Q: Which surface of the target does the binder cover?

A: The target is a bacterial DUF4258 domain-containing protein, and the binder covers a patch of its strands and loops, with hydrophobic side chains bordered by charged ones. All structures and binding effects here are computed estimates that only experiments could confirm.

Q: The target's sequence is MKIKFSFHAIERIKERGIEKSIIFDAIASPDKMETSSVKSDRFLFKKIYFNLQHKRDHLLIIVCEKEEDVLKVITIIDTSKISKHF

The starting binder, a nanobody, is QVQLVESGGGLVQAGGSLRLSCAASGSLEGMILMGWYRQAPGKQRELVAAINGRGITAYADSVKGRFTLSRDNAKNTVYLQMNSLKPEDTAVYYCNVFQSRDYWGQGTQVTVSS

With each chain numbered sequentially, how do they meet?

A: The binder's Leu33, Leu47, Ala50, Ile56 and Ala58 cover the area around the target's Met33 and Phe43. In CDR3, Phe98 lies against the target's Leu71 and its neighbours, and Asp102 forms a salt bridge with the target's Lys66. Each mutant is compared with the parent, the best design so far.

Q: Does L33I with F98Y give the target a stronger partner than the parent?

A: No, a far weaker one is predicted. In the parent, Leu33 of CDR1 rests on the target's Met33 and Phe43, while Phe98 meets its Met1, Lys66, Asp69, Val70 and Leu71. Isoleucine branches nearer the backbone and tyrosine adds a hydroxyl, so either might spoil a close fit. The mutant has no reliable placement on the target, leaving its new contacts unknown.

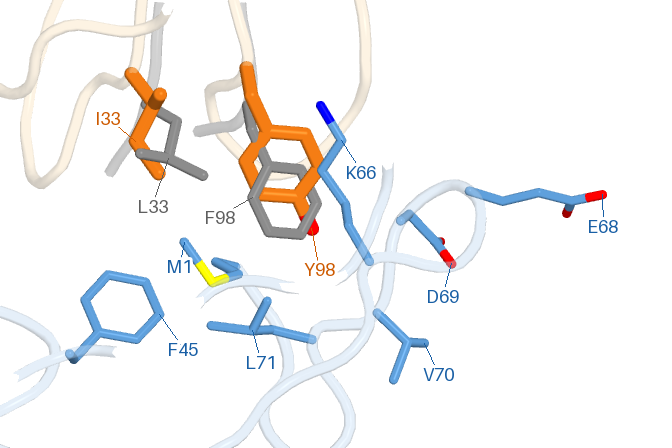
F98Y and L33I near the target's Met1, Phe45, Lys66 and Leu71, with old side chains gray, new ones orange and target residues blue. The close-ups each come from a single predicted structure, whose polar contacts are dashed; the discussion ignores those that don't recur across predictions.

Q: Could L33P with Q99L weaken the interaction?

A: Yes, it likely weakens it greatly, and no convincing complex emerges. Proline shortens the reach that Leu33 has toward the target's Met33 and Phe43, and constrains the backbone. Gln99 in CDR3 only grazes the target's Met1, which makes proline the likelier cause, though that is an inference.

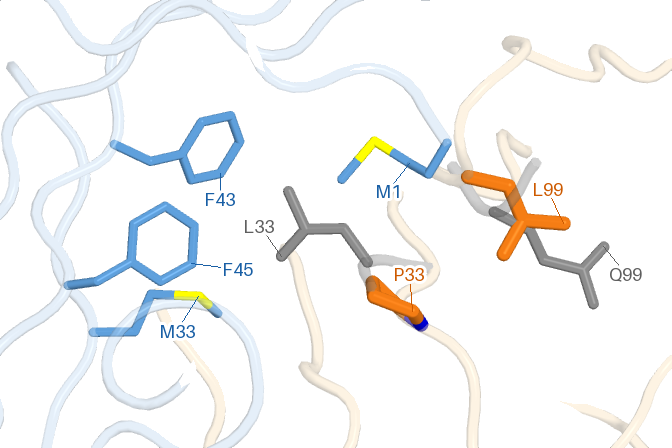
L33P and Q99L laid onto the parent's pose, by the target's Met1, Met33, Phe43 and Phe45.

Q: Rank A50Y with F98Y against the parent.

A: The parent is predicted to bind far more strongly. Ala50 in CDR2 puts just a methyl against the target's Phe43, and a tyrosine ring may not fit there. With Phe98 also changed and the mutant's position uncertain, neither edit can be singled out.

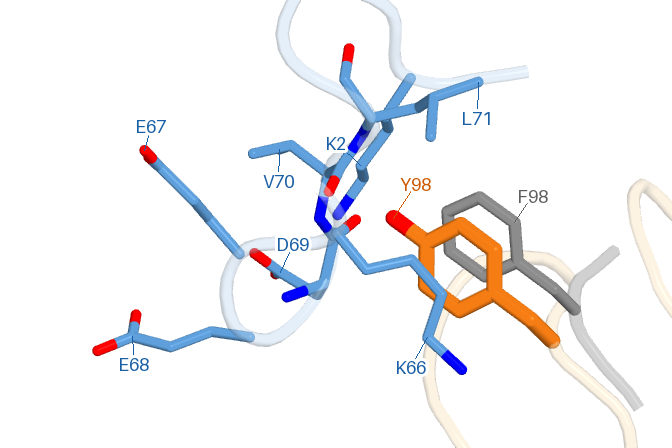
F98Y among the target's Lys2, Lys66, Asp69, Val70 and Leu71.

Q: Tell me plainly whether A58F with D102Q helps or harms binding.

A: It harms predicted binding severely, leaving no dependable arrangement. Ala58 in CDR2 sits against the target's Met33 and Glu34, where phenylalanine may be too large. Asp102 pairs with the target's Lys66 and makes a backbone-to-backbone hydrogen bond with its Glu68. Glutamine could keep that backbone bond, but lacks the charge for a salt bridge.

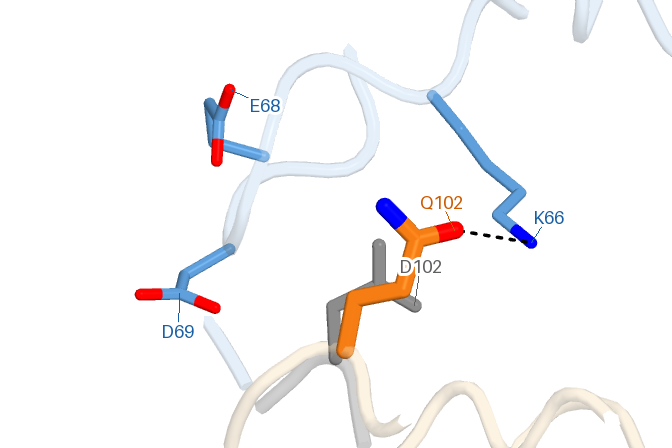
D102Q beside the target's Lys66, Glu68 and Asp69.

Q: Consider I32L with A58S. Does it raise, lower or preserve binding?

A: It lowers it sharply in the model, which cannot place the mutant with confidence. Ile32 in CDR1 leans on the target's Met1, and leucine changes the shape of that side chain. Serine puts a hydroxyl where Ala58 meets the target's Met33 and Glu34. Both edits are modest, and the contacts do not explain so large a drop.

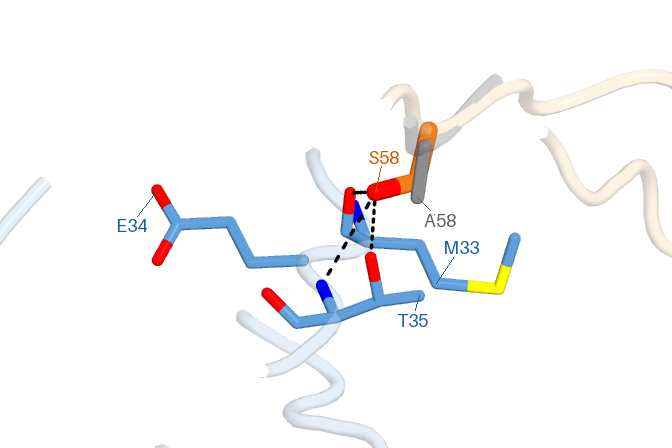
A58S next to the target's Met33, Glu34 and Thr35.

Q: Classify binding with L33K and Y59F as increased, decreased or unchanged.

A: Greatly decreased, by prediction, with no settled binding mode. Lysine brings a charge to where Leu33 meets the target's Met33 and Phe43, and burying an unpaired charge is usually costly. Tyr59 in CDR2 only skims the target's Thr35, but losing its hydroxyl could still contribute.

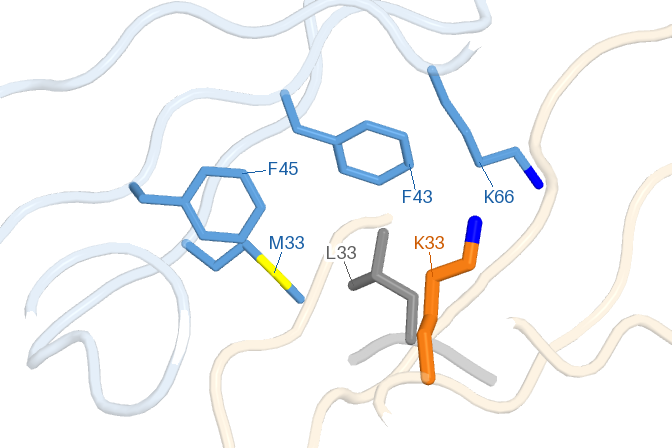
L33K laid onto the parent's pose, near the target's Met33, Phe43, Phe45 and Lys66.

Q: Does L33Q with F98Y make a stronger partner for the target?

A: No, the computed partner is much weaker and has no credible pose. Glutamine puts a polar amide against the target's Met33 and Phe43, and tyrosine adds a hydroxyl to the ring beside its Val70 and Leu71. Either group may shed water without finding a hydrogen bond in return.

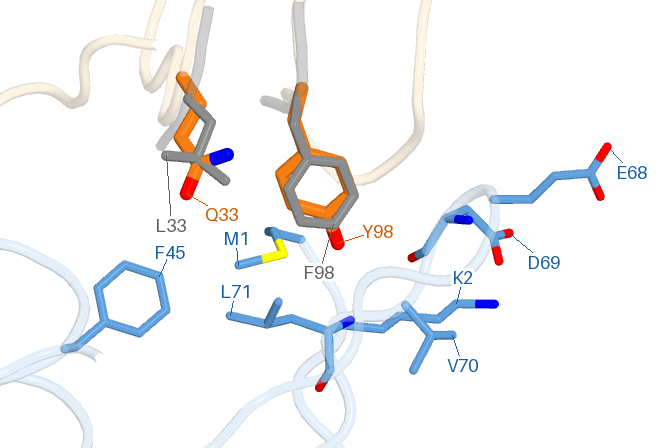
F98Y and L33Q laid onto the parent's pose, near the target's Met1, Phe45, Asp69 and Leu71.

Q: Could I56F with F98Q weaken binding?

A: Yes, a large loss is expected, and the complex is poorly defined. Ile56 in CDR2 lies along the target's Lys32 and Met33, where a rigid ring needs more room. Glutamine removes the broad aromatic face that Phe98 presents to the target's Met1, Val70 and Leu71. Either could account for the loss.

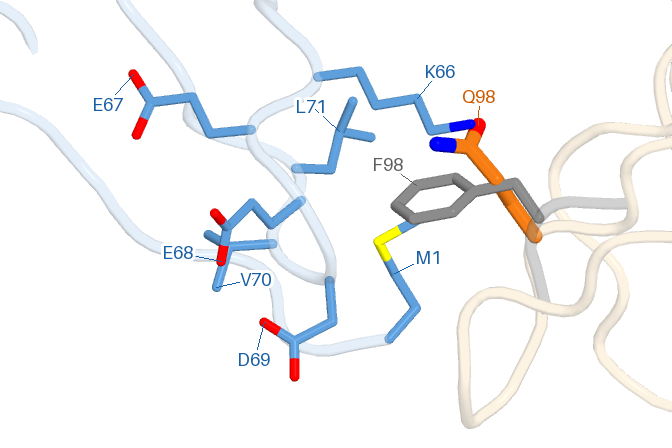
F98Q among the target's Met1, Lys66, Asp69, Val70 and Leu71.

Q: Which binds more strongly, the parent or the mutant with A58F and Y59S?

A: The parent, by a wide predicted margin, and the mutant finds no stable position. Phenylalanine again may crowd the target's Met33 and Glu34. Serine also removes the Tyr59 ring, which has little contact with the target's Thr35 but might support the binder's own structure.

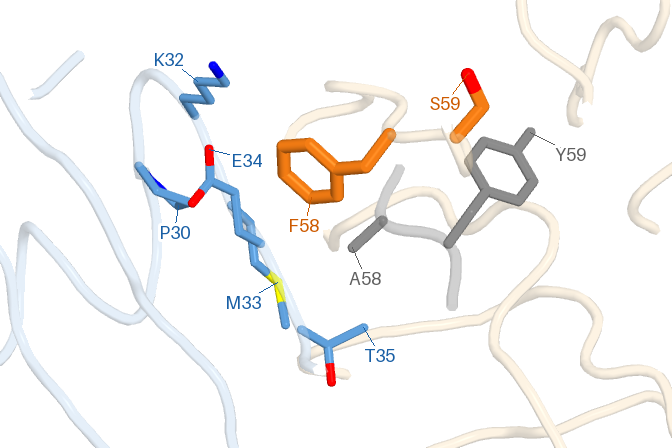
A58F and Y59S by the target's Pro30, Lys32, Met33, Glu34 and Thr35.

Q: Does I32V with I56T help or harm?

A: It helps, according to the prediction, and this mutant becomes the parent. The shorter Val32 now only brushes the target's Met1, but the binder's Met31 and Leu33 gain contact with that residue, and Met31 also gains the target's Ala28. Thr56 keeps the target's Lys32 and Met33 and adds its Pro30. Smaller side chains with the same branching may let the loops settle closer, though the credit cannot be divided.

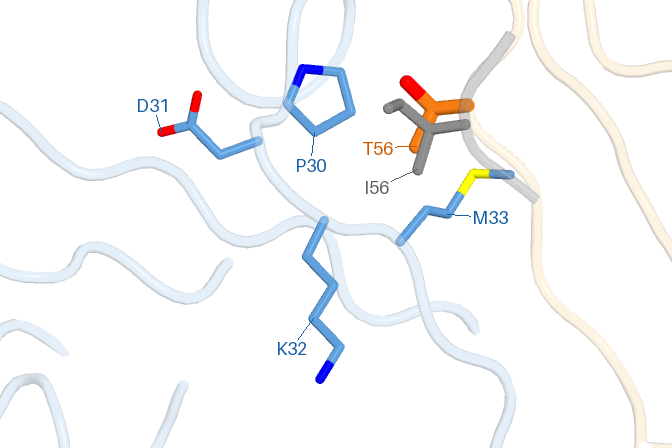
I56T against the target's Pro30, Asp31, Lys32 and Met33.

Q: Now consider Y59F with F98Y. Is binding raised, lowered or preserved?

A: Lowered steeply in the calculation, with no trustworthy pose. One hydroxyl leaves position 59, near the target's Thr35, and another joins the ring that meets its Lys66, Val70 and Leu71. Every mutant with F98Y has fared badly, suggesting that the site dislikes the hydroxyl, although that edit never appears alone.

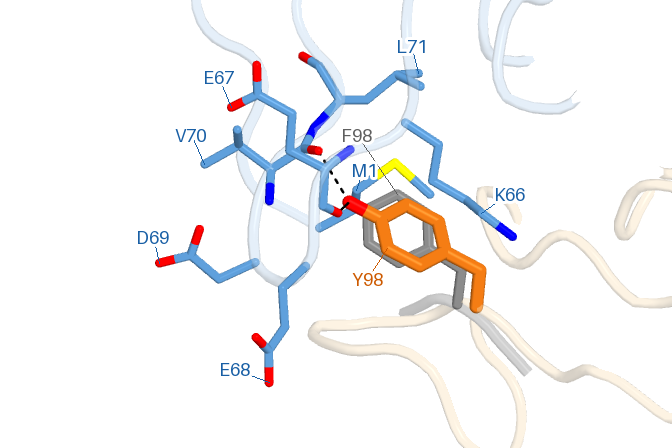
F98Y beside the target's Met1, Lys66, Asp69, Val70 and Leu71.

Q: How would you classify the effect of M31I with D102Y?

A: Predicted binding is much decreased, and the mutant's orientation is unresolved. The flexible Met31 in CDR1 reaches the target's Met1, Ile3, Ile27 and Ala28, a span that isoleucine may not match. Tyrosine at 102, like glutamine earlier, cannot form the salt bridge to the target's Lys66, which points tentatively to a need for the charge.

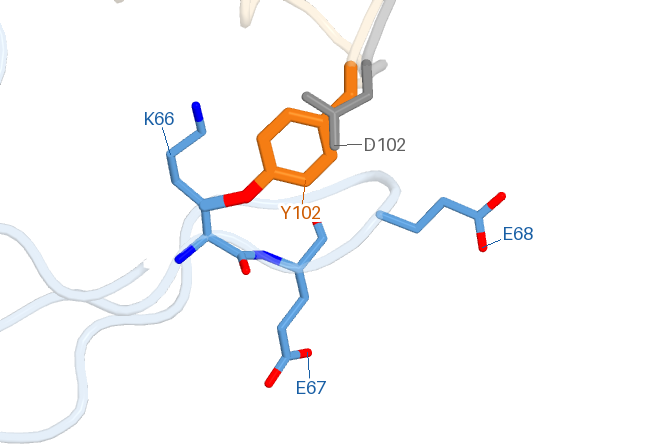
D102Y near the target's Lys66, Glu67 and Glu68.

Q: Does V32G with T57S offer a stronger partner than the parent?

A: No, a much weaker one in the model. Gly32 has no lasting contact with the target, and the binder's Leu33 loses the target's Met1. Ser57 in CDR2 grazes the target's Met33 just as Thr57 does. These small changes hardly explain the drop, though glycine may loosen CDR1.

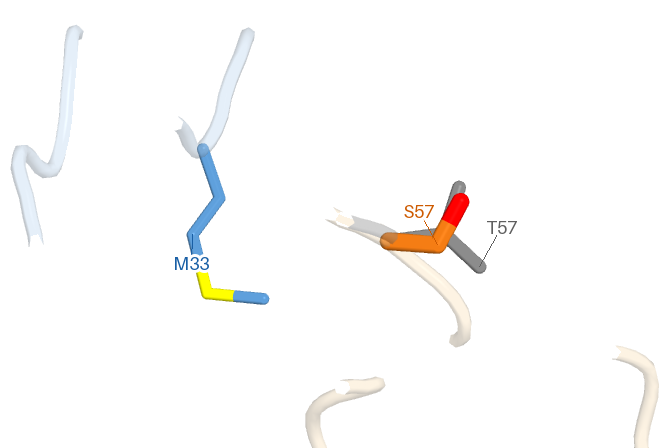
T57S beside the target's Met33.

Q: Could N52T with R54K weaken the interaction?

A: Unlikely; it is predicted to strengthen it, so both CDR2 edits carry forward. Asn52 only skims the target's Ile27, Ala28, Pro30 and Met33, whereas Thr52 sits firmly against Pro30 and Met33, which plausibly suit its methyl group. Lys54 still touches the target's Ser29 but lacks arginine's hydrogen bond to it. The binder's Thr56 gains a hydrogen bond to the backbone of the target's Pro30, while Leu33 loses the target's Met1. Closer packing may outweigh those losses.

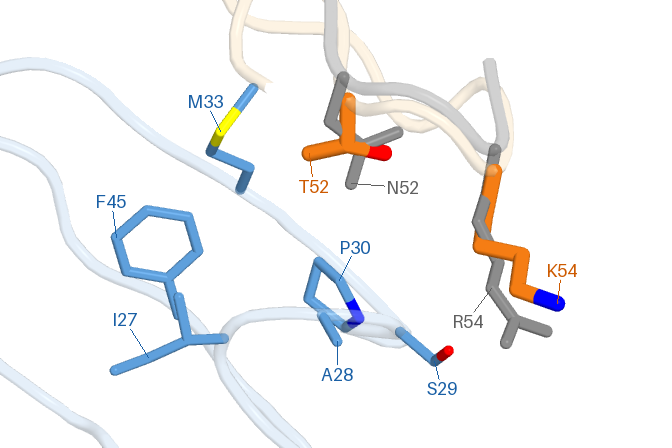
N52T and R54K by the target's Ile27, Ala28, Ser29, Pro30 and Met33.

Q: Rank V32I with N96Q against the parent.

A: The mutant appears stronger in the prediction and becomes the parent. Val32 hardly reaches the target's Met1, but the restored Ile32 rests on its Ile3. Gln96 in CDR3 gives up the hydrogen bond from Asn96 to the target's Lys66, keeping only a faint contact. Elsewhere, the binder's Leu33 gains the target's Phe45, Phe98 gains its Lys2, and Arg101 forms a salt bridge with its Asp69, while Met31 lets go of its Met1, Ile3 and Ala28. The gain may come from this wider shift rather than from either side chain alone.

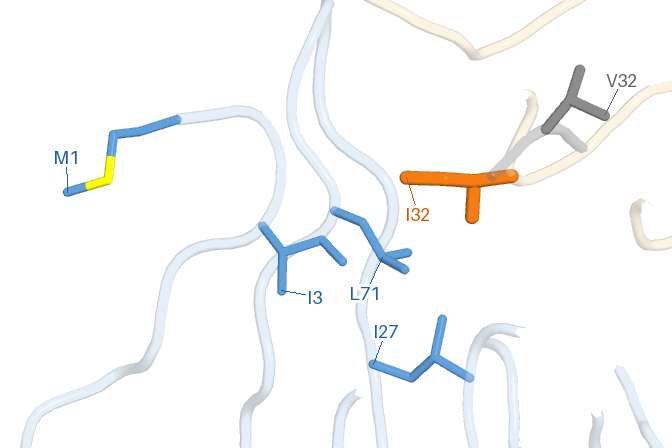
V32I among the target's Met1, Ile3, Ile27 and Leu71.

Q: Plainly, does I51W with F98E help or harm?

A: It does great harm to computed binding, and no clear complex results. Ile51 in CDR2 scarcely meets the target's Met33, and bulky tryptophan could disturb the binder itself. Glutamate replaces the Phe98 ring with a negative charge near the target's Asp69, Val70 and Leu71, a mismatch that its Lys2 and Lys66 may not offset.

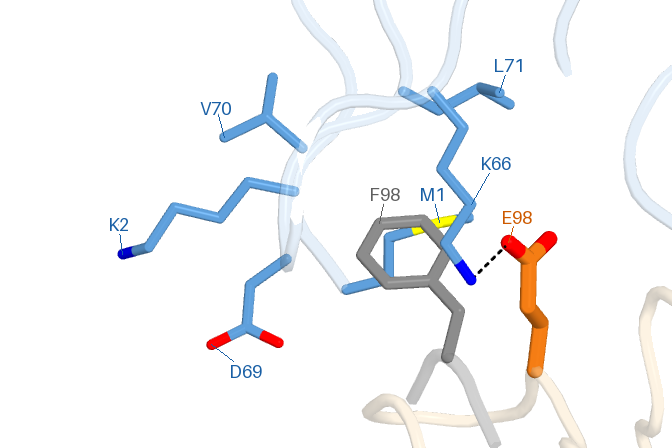
F98E among the target's Lys2, Lys66, Asp69, Val70 and Leu71.

Q: Consider I51L with A58Q. Does it raise, lower or preserve binding?

A: It lowers predicted binding greatly, leaving the pose in doubt. Leucine reshapes a side chain with little contact to the target's Met33. Glutamine is longer and more polar than Ala58, which fits against the target's Met33 and Glu34. Phenylalanine, serine and glutamine at 58 all accompany large losses, suggesting a tight site, though each comes with another edit.

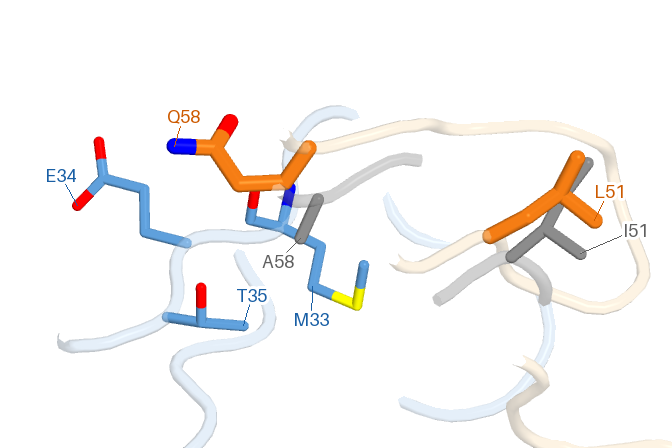
A58Q and I51L by the target's Met33, Glu34 and Thr35.

Q: Which design is best overall?

A: The parent formed by V32I with N96Q, which has a confidently modelled interface and is predicted to bind far better than the start. Its net edits are N52T, R54K, I56T and N96Q, and its sequence is QVQLVESGGGLVQAGGSLRLSCAASGSLEGMILMGWYRQAPGKQRELVAAITGKGTTAYADSVKGRFTLSRDNAKNTVYLQMNSLKPEDTAVYYCQVFQSRDYWGQGTQVTVSS

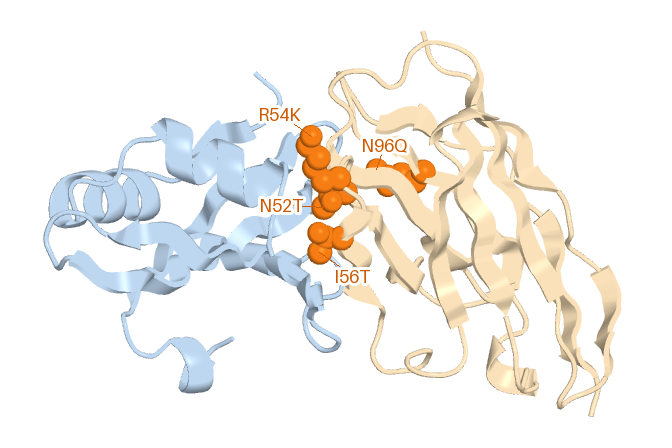
The final complex, with the target pale blue, the binder pale orange and side chains that differ from the start as orange spheres.

Q: What does this target want from a binder?

A: The predictions favor hydrophobic cover for the target's Met33, Phe43, Phe45 and Thr35, supplied by the binder's Leu33 and Leu47, with small alanines at 50 and 58. They favor Phe98 against the target's Val70 and Leu71, and a side chain branched near the backbone at 32, where isoleucine reaches the target's Ile3. Around the target's Pro30, compact threonines at 52 and 56 combine packing with a hydrogen bond from Thr56, while Lys54 touches the target's Ser29.

Polar contacts complete the patch: the binder's Asp102 pairs with the target's Lys66, Arg101 with its Asp69, and framework Asp61 hydrogen-bonds to its Ser37.

The predictions disfavor replacing Leu33 or Phe98, especially with polar or charged residues, as well as enlarging 50 or 58, putting glycine at 32 and removing the charge at 102. Because every edit comes in a pair, these preferences remain inferences.